# A nanobody against ribosomal protein eS24

The target is eS24, a protein of the small ribosomal subunit, from Methanothermobacter. The site spans several strands, the end of a helix and nearby loops, mixing acidic side chains with hydrophobic ones.

Target sequence: MEIKITDEKENPLLSRTEIKFECLYHGEPTPKILEVKKKLVAMLNSDKDLLVVDALKPYFGEGKAKGYAKLYQDKKALEEIEQKHVIEKNLEEKMETEGEE

Starting nanobody: QVQLVESGGGSVQAGGSLRLSCAASGQTLRFLNIGWFRQAPGKEREGVAALRTILGTTYYADSVKGRFTVSLDNAKNTVYLQMNSLKPEDTALYYCAADKRYGGFALNEYGYDYWGQGTQVTVSA

Here is the predicted structure of the unmutated complex.
Amino acid sequence: MEIKITDEKENPLLSRTEIKFECLYHGEPTPKILEVKKKLVAMLNSDKDLLVVDALKPYFGEGKAKGYAKLYQDKKALEEIEQKHVIEKNLEEKMETEGEE
Amino acid sequence: QVQLVESGGGSVQAGGSLRLSCAASGQTLRFLNIGWFRQAPGKEREGVAALRTILGTTYYADSVKGRFTVSLDNAKNTVYLQMNSLKPEDTALYYCAADKRYGGFALNEYGYDYWGQGTQVTVSA
């Protein structure tokens, strides 16, 4: 998949940078939030613990999605300001696979 | 490690123009966030203009919007600050700064790890 950042706006009142992007996946399934987050963190050379992907909204029939992400100034700001459901969607915690079922 | 050297400062009458240069060595500027800061005598250092080179986004302090322009010349590994319609209140020591991380606001000096020595700009009434 390919990500194109389309807008960036600093929001000092909410201690974050707000990022709009398009995700292009040319006949592939719609990407998962965590896949998009990983690529955005790499593209921005940012801290994965401070970036959340809020939404991916597919365009019908076009193999692309409109996306929205937020990059907080620090972890305290993220935890105090961001909605719980957005935080939960962005958890990178993996279930341990060693002997667990 | 990045080394930054500013040049292009000087004296000019109000209404004039200057172009500051920030030449980098040790790393290519296109992979860095670049900021211009200034400090007038007796004042705190403030952000003036910035370029997030990965996104191509520019930021300007309200006091310089429409008058100052930041740009990057990748071939020369140099960032420029074009200053037009200069005012006496623009008199300051101007610094170039760079940061590898996208973790702070563009005009916040504490988000920048590498700093030049500064170049003086003096604007006469």
């Amino acid at each position: 998949m390919e990500i194109k950042i389309t807008d960036e706006k600093e929001n000092p009142l909410l201690s974050r940078t707000e990022i709009k992007f398009e995700c292009l996946y040319h006949g592939e399934p719609t990407p998962k939030i965590l896949e998009v987050k990983k690529k955005l963190v790499a593209m921005l050379n940012s801290d994965k613990d401070l970036l959340v992907v809020d939404a991916l909204k597919p365009y019908f029939g076009e193999g692309k999605a409109k996306g929205y992400a937020k990059l907080y100034q620090d972890k305290k700001a993220l935890e105090e300001i961001e909605q719980k459901h957005v935080i939960e969607k962005n958890l990178e915690e993996k279930m341990e696979t060693e002997g667990e079922e | 490690q990045v080394q930054l050297v500013e040049s292009g400062g000087g004296s000019v009458q109000a209404g004039g123009s200057l172009r500051l240069s920030c030449a980098a060595s040790g790393q290519t500027l296109r992979f860095l966030n670049i900021g211009w800061f200034r400090q007038a005598p007796g004042k705190e250092r403030e952000g003036v203009a910035a370029l997030r080179t990965i996104l191509g986004t520019t930021y300007y302090a309200d006091s310089v919007k429409g008058r100052f322009t930041v740009s990057l010349d990748n071939a020369k590994n140099t960032v420029y600050l074009q200053m037009n319609s200069l005012k006496p209140e623009d008199t300051a020591l101007y610094y170039c700064a760079a940061d590898k991380r996208y973790g702070g606001f563009a005009l916040n000096e504490y988000g920048y790890d590498y700093w030049g020595q500064g170049t003086q700009v003096t604007v006469s009434a």

Every structure and outcome here comes from computation, with nothing measured at the bench. Numbering runs sequentially along each chain and follows no antibody scheme. Each round makes substitutions in the parent, the best nanobody so far.

## The CDR3 backbone and CDR2's polar contacts

Q: What does G103->D do to a CDR3 glycine that grazes target Y72 and Q73?

A: The variant scores far below the parent and cannot be placed reliably on the target. A charged side chain may be hard to fit this close to the surface.

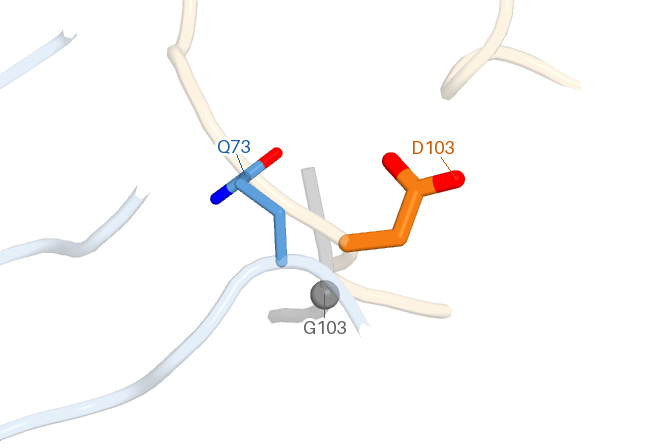
G103->D overlaid on the parent's pose near target Q73, with the old side chain gray, the new one orange and target residues blue. These views use one predicted model apiece and draw its polar contacts as dashes; the discussion ignores those that don't recur across predictions.

Q: The backbone of CDR3's A106 hydrogen-bonds to target E10. What happens with A106->R?

A: It is a much poorer predicted binder, with no dependable pose. Arginine complements glutamate in charge, but its bulk may keep the backbone from approaching.

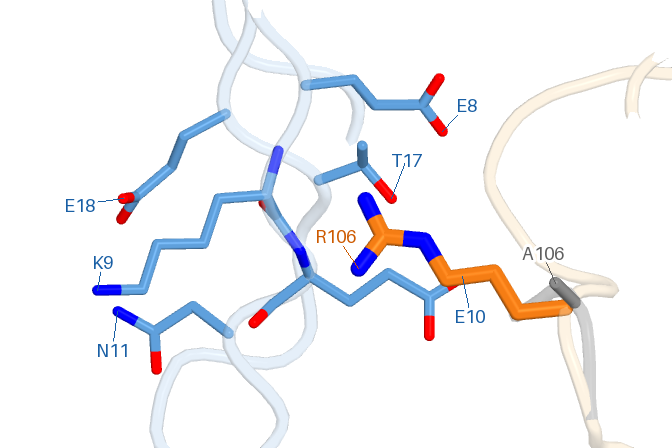
A106->R overlaid on the parent's pose, near target E8, E10 and T17.

Q: In CDR2, Y59 hydrogen-bonds to target E8 and leans on E8 and E10, while CDR3's G104 brushes target E10 and Q73. How does Y59->Q/G104->L fare?

A: The pair scores below the parent, and its placement is uncertain. Losing the ring or crowding the loop could be responsible.

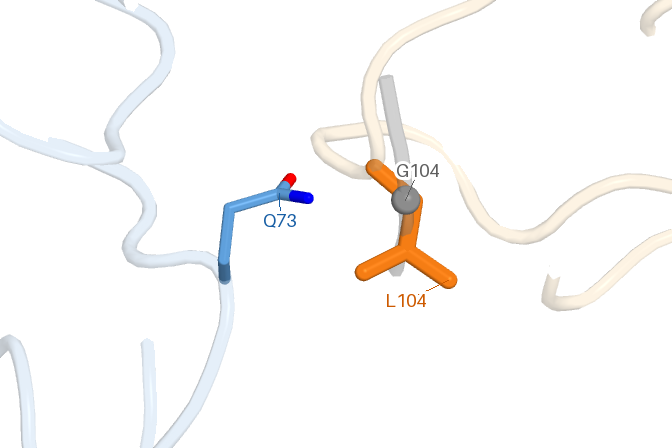
G104->L beside target Q73.

Q: CDR2's R52 lies against target E8 and forms salt bridges with E8 and E10. What about R52->H?

A: This is expected to be a much weaker binder, and no clear pose emerges. Histidine is shorter and mostly neutral, so it probably cannot replace those salt bridges.

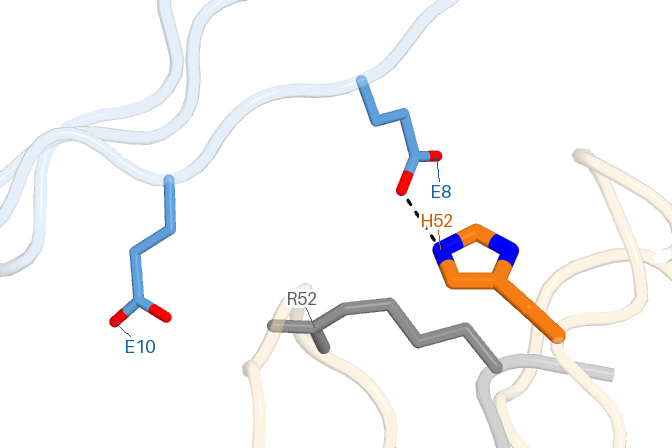
R52->H with target E8 and E10.

Q: How does A106->K fare at the position whose backbone bonds to target E10?

A: It scores far below the parent, again without a trustworthy pose. With arginine and lysine behaving alike, a long, positive side chain seems ill suited here.

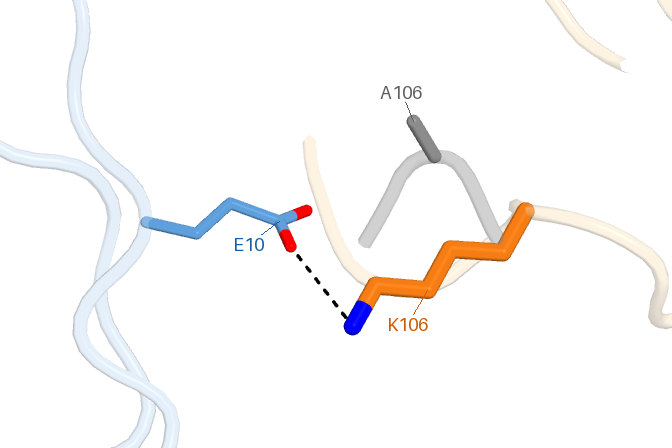
A106->K beside target E10.

## Around the aromatic side chains

Q: CDR3's Y102 hydrogen-bonds to target E8 and rests against E8, L44 and L71. What comes of Y102->F?

A: The variant is a far better predicted binder and becomes the parent. The ring loses the E8 hydrogen bond and the L71 contact but reaches target T17 and I19, while its backbone bonds to that of L44. Nanobody L32 now meets target L44, I54 meets target I5, and G103's backbone bonds to target Q73. The gain plausibly comes from this reseating against hydrophobic surface.

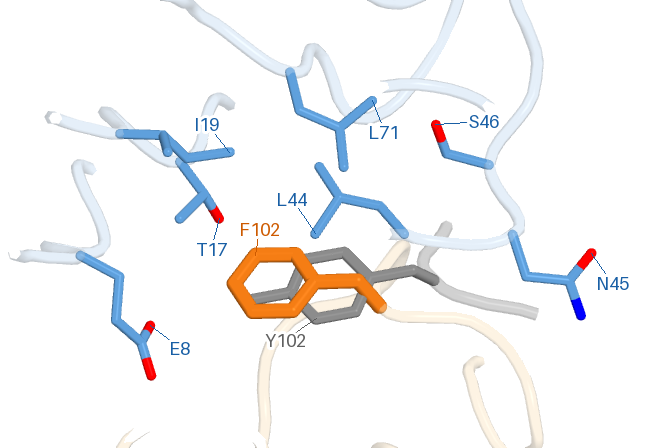
Y102->F among target E8, T17, I19, L44 and L71.

Q: Y59 bonds to target E8 and touches E10, and A106's backbone bonds to E10. Where does Y59->R/A106->F land?

A: It lands far below the parent in score, with no settled pose. The substitutions cannot be separated, though another large residue at 106 fits the idea that space is short there.

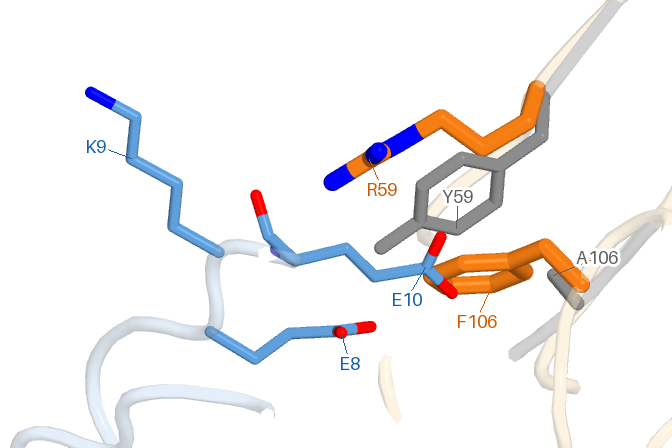
Y59->R/A106->F overlaid on the parent's pose, near target E8, K9 and E10.

Q: CDR3's G111 makes no lasting contact with the target. What does G111->N do?

A: The result is a much poorer predicted binder. The asparagine also stays clear of the target. Elsewhere, nanobody L32 and I54 lose their contacts with target L44 and I5, while others form, including R101 with target D47. An indirect change in loop shape is possible, but the contacts offer no clear explanation.

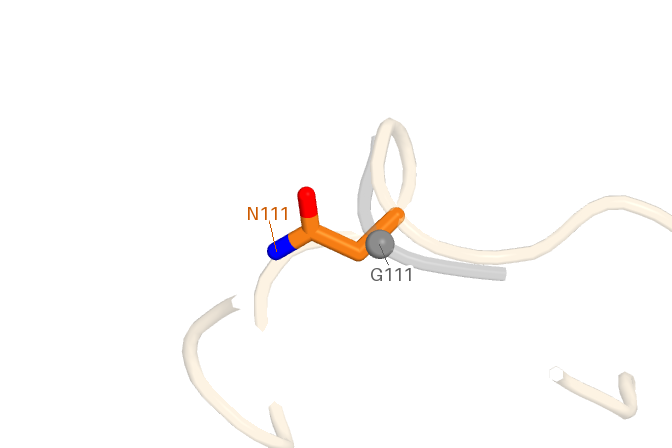
G111->N, with no target residue close enough to draw.

Q: R52 still pairs with target E8 and E10. What follows from R52->G?

A: Expect a much weaker binder, for which no convincing pose is found. Glycine offers neither charge nor reach, which supports a role for the salt bridges.

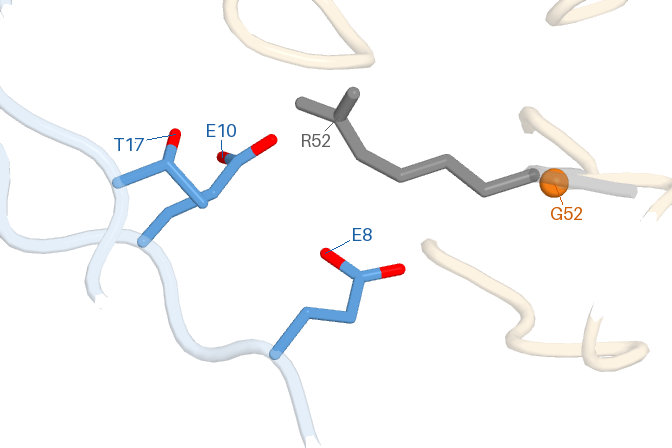
R52->G overlaid on the parent's pose, near target E8, E10 and T17.

Q: CDR3's F105 spreads across target E10, P12, S15, R16 and Q73, and its backbone bonds to Q73. How does F105->L compare?

A: It scores below the parent. Leucine keeps the backbone bond but lies against only E10 and S15. Nanobody R52 and G104 gain hydrogen bonds to target T17, apparently too little to offset the ring's lost coverage in this parent.

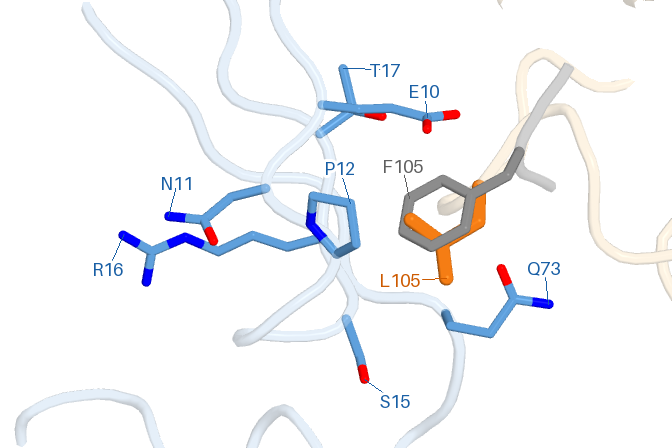
F105->L among target E10, P12, S15, R16 and Q73.

## The helix end and its neighbors

Q: CDR1's L32 touches target L44. F102 contacts target E8, T17, I19 and L44, with a backbone bond to L44. What is the effect of L32->Q/F102->Y?

A: The pair is a better predicted binder and takes over as parent. Q32 stays against L44 and hydrogen-bonds to the backbone of target M43. Y102 keeps the phenylalanine's contacts and regains the E8 hydrogen bond and L71. Nanobody R52 and Y59 lose their salt bridge and hydrogen bond, respectively, to E8.

Tyrosine is therefore no liability in itself. Glutamine may help hold the ring in its new seat by gripping exposed backbone at the helix end, which leucine's side chain cannot do.

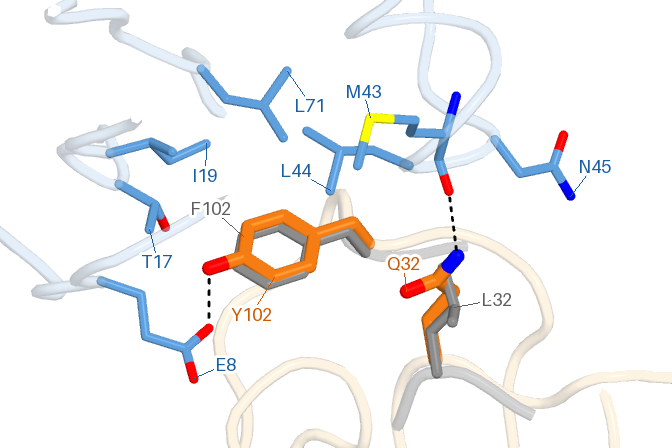
L32->Q/F102->Y with target E8, T17, I19, M43, L44 and L71.

Q: CDR3's R101 rests against target N45, and Y102 spans target E8, T17, I19, L44 and L71. What happens with R101->K/Y102->Q?

A: This variant scores far below the parent. K101 still touches N45, and Q102 keeps the hydrogen bonds to E8 and L44 but no longer reaches T17 or I19. Nanobody G103 and F105 lose their backbone bonds to target Q73. The missing ring is a plausible cause, though lysine may contribute.

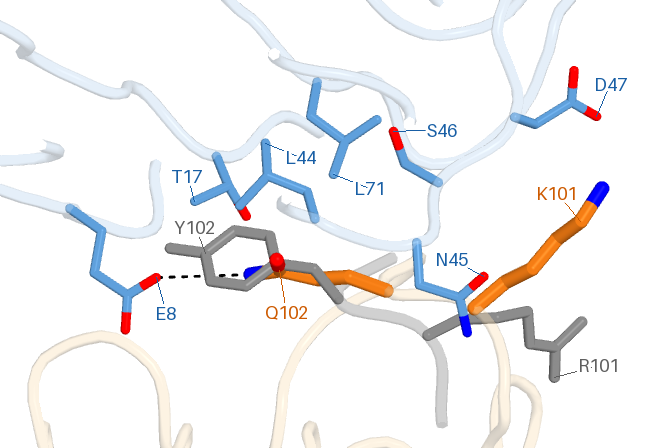
R101->K/Y102->Q near target E8, T17, L44, N45 and L71.

## Back along CDR2 and CDR3

Q: R52 now touches target E8 and E10, with a salt bridge to E10. What does R52->Y yield?

A: A much weaker binder is expected. Tyrosine touches both glutamates and hydrogen-bonds to E10, but the salt bridge goes, as do CDR3's backbone bonds to target Q73. Together with histidine and glycine, this suggests that the position needs arginine's charge and reach.

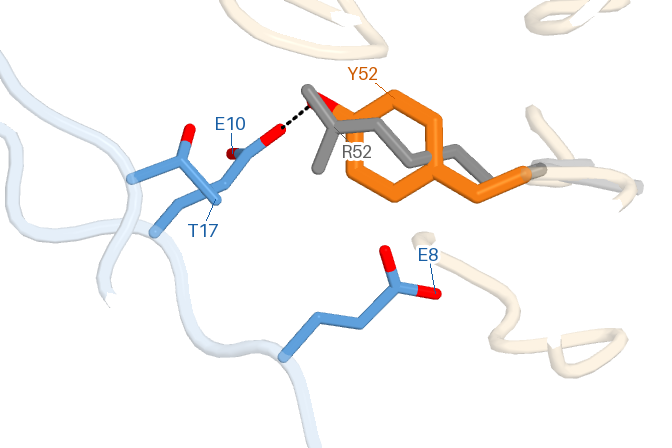
R52->Y with target E8, E10 and T17.

Q: F105 covers the patch around target P12, and G111 sits off the target. How does F105->L/G111->N do in this parent?

A: It scores about level with the parent, which stays. Leucine touches only target S15 and Q73, but N111 now hydrogen-bonds to Q73, and nanobody R52 and G104 bond to target T17. These bonds may offset the lost ring. Each substitution alone scored below the previous parent, so context evidently matters.

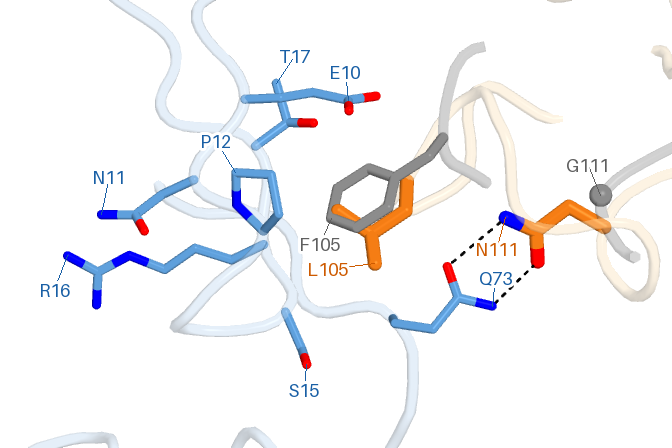
F105->L/G111->N near target P12, S15, T17 and Q73.

Q: R101 leans on target N45. What about R101->L?

A: It is a far poorer predicted binder. Leucine still touches N45, but nanobody Q32 loses its bond to target M43, and G103 its bond to target Q73. Arginine may support the surrounding loops in a way its direct contact does not reveal.

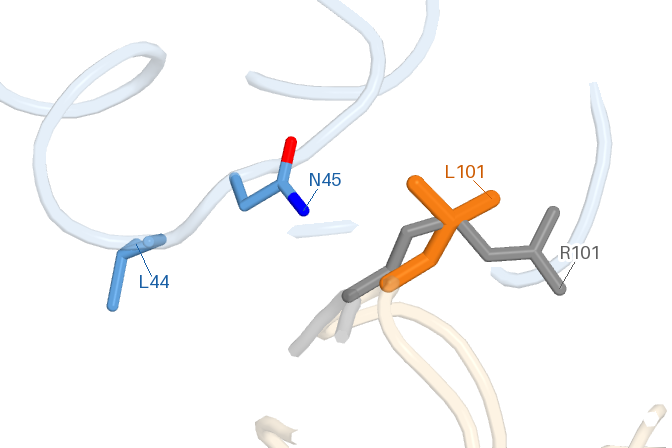
R101->L beside target L44 and N45.

Q: In CDR3, G104 skims target Q73, while N108 has no persistent target contact. What does G104->A/N108->L change?

A: Predicted binding is essentially unchanged, and the parent is kept. Alanine likewise only skims Q73 and leucine stays off the target, so both seem tolerated.

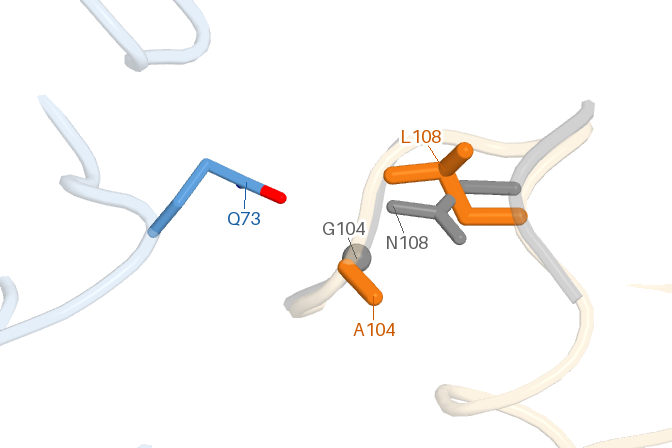
G104->A/N108->L near target Q73.

## What eS24 wants from a binder

The best design overall comes from the L32->Q/F102->Y round. It scores far above the start and has a confidently modelled interface. Because position 102 returns to tyrosine, L32->Q is the only net substitution and can take the credit for that difference.

Final nanobody: QVQLVESGGGSVQAGGSLRLSCAASGQTLRFQNIGWFRQAPGKEREGVAALRTILGTTYYADSVKGRFTVSLDNAKNTVYLQMNSLKPEDTALYYCAADKRYGGFALNEYGYDYWGQGTQVTVSA

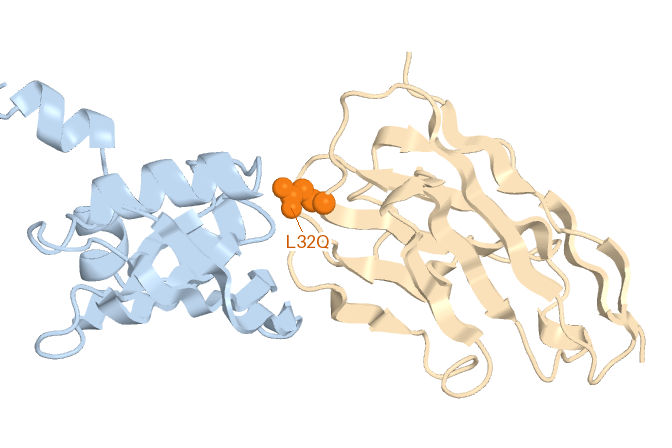
The final complex, with the target pale blue, the nanobody pale orange and the side chain that differs from the start as orange spheres.

The predictions favor glutamine at nanobody position 32, bonding to target M43's backbone, and an aromatic ring at 102, set among target T17, I19 and L44. They favor arginine at 52, paired with target E10, and at 101, beside target N45. Phenylalanine at 105 covers the patch around target P12, although leucine keeps pace when accompanied by N111. Nanobody I54, L55, T57 and Y59 line the target strand from I5 to E10.

Keep G103 and A106 small, since their backbones bond to target Q73 and E10. The predictions argue against aspartate at 103, large side chains at 106 even when their charge suits the target, and neutral replacements for either arginine.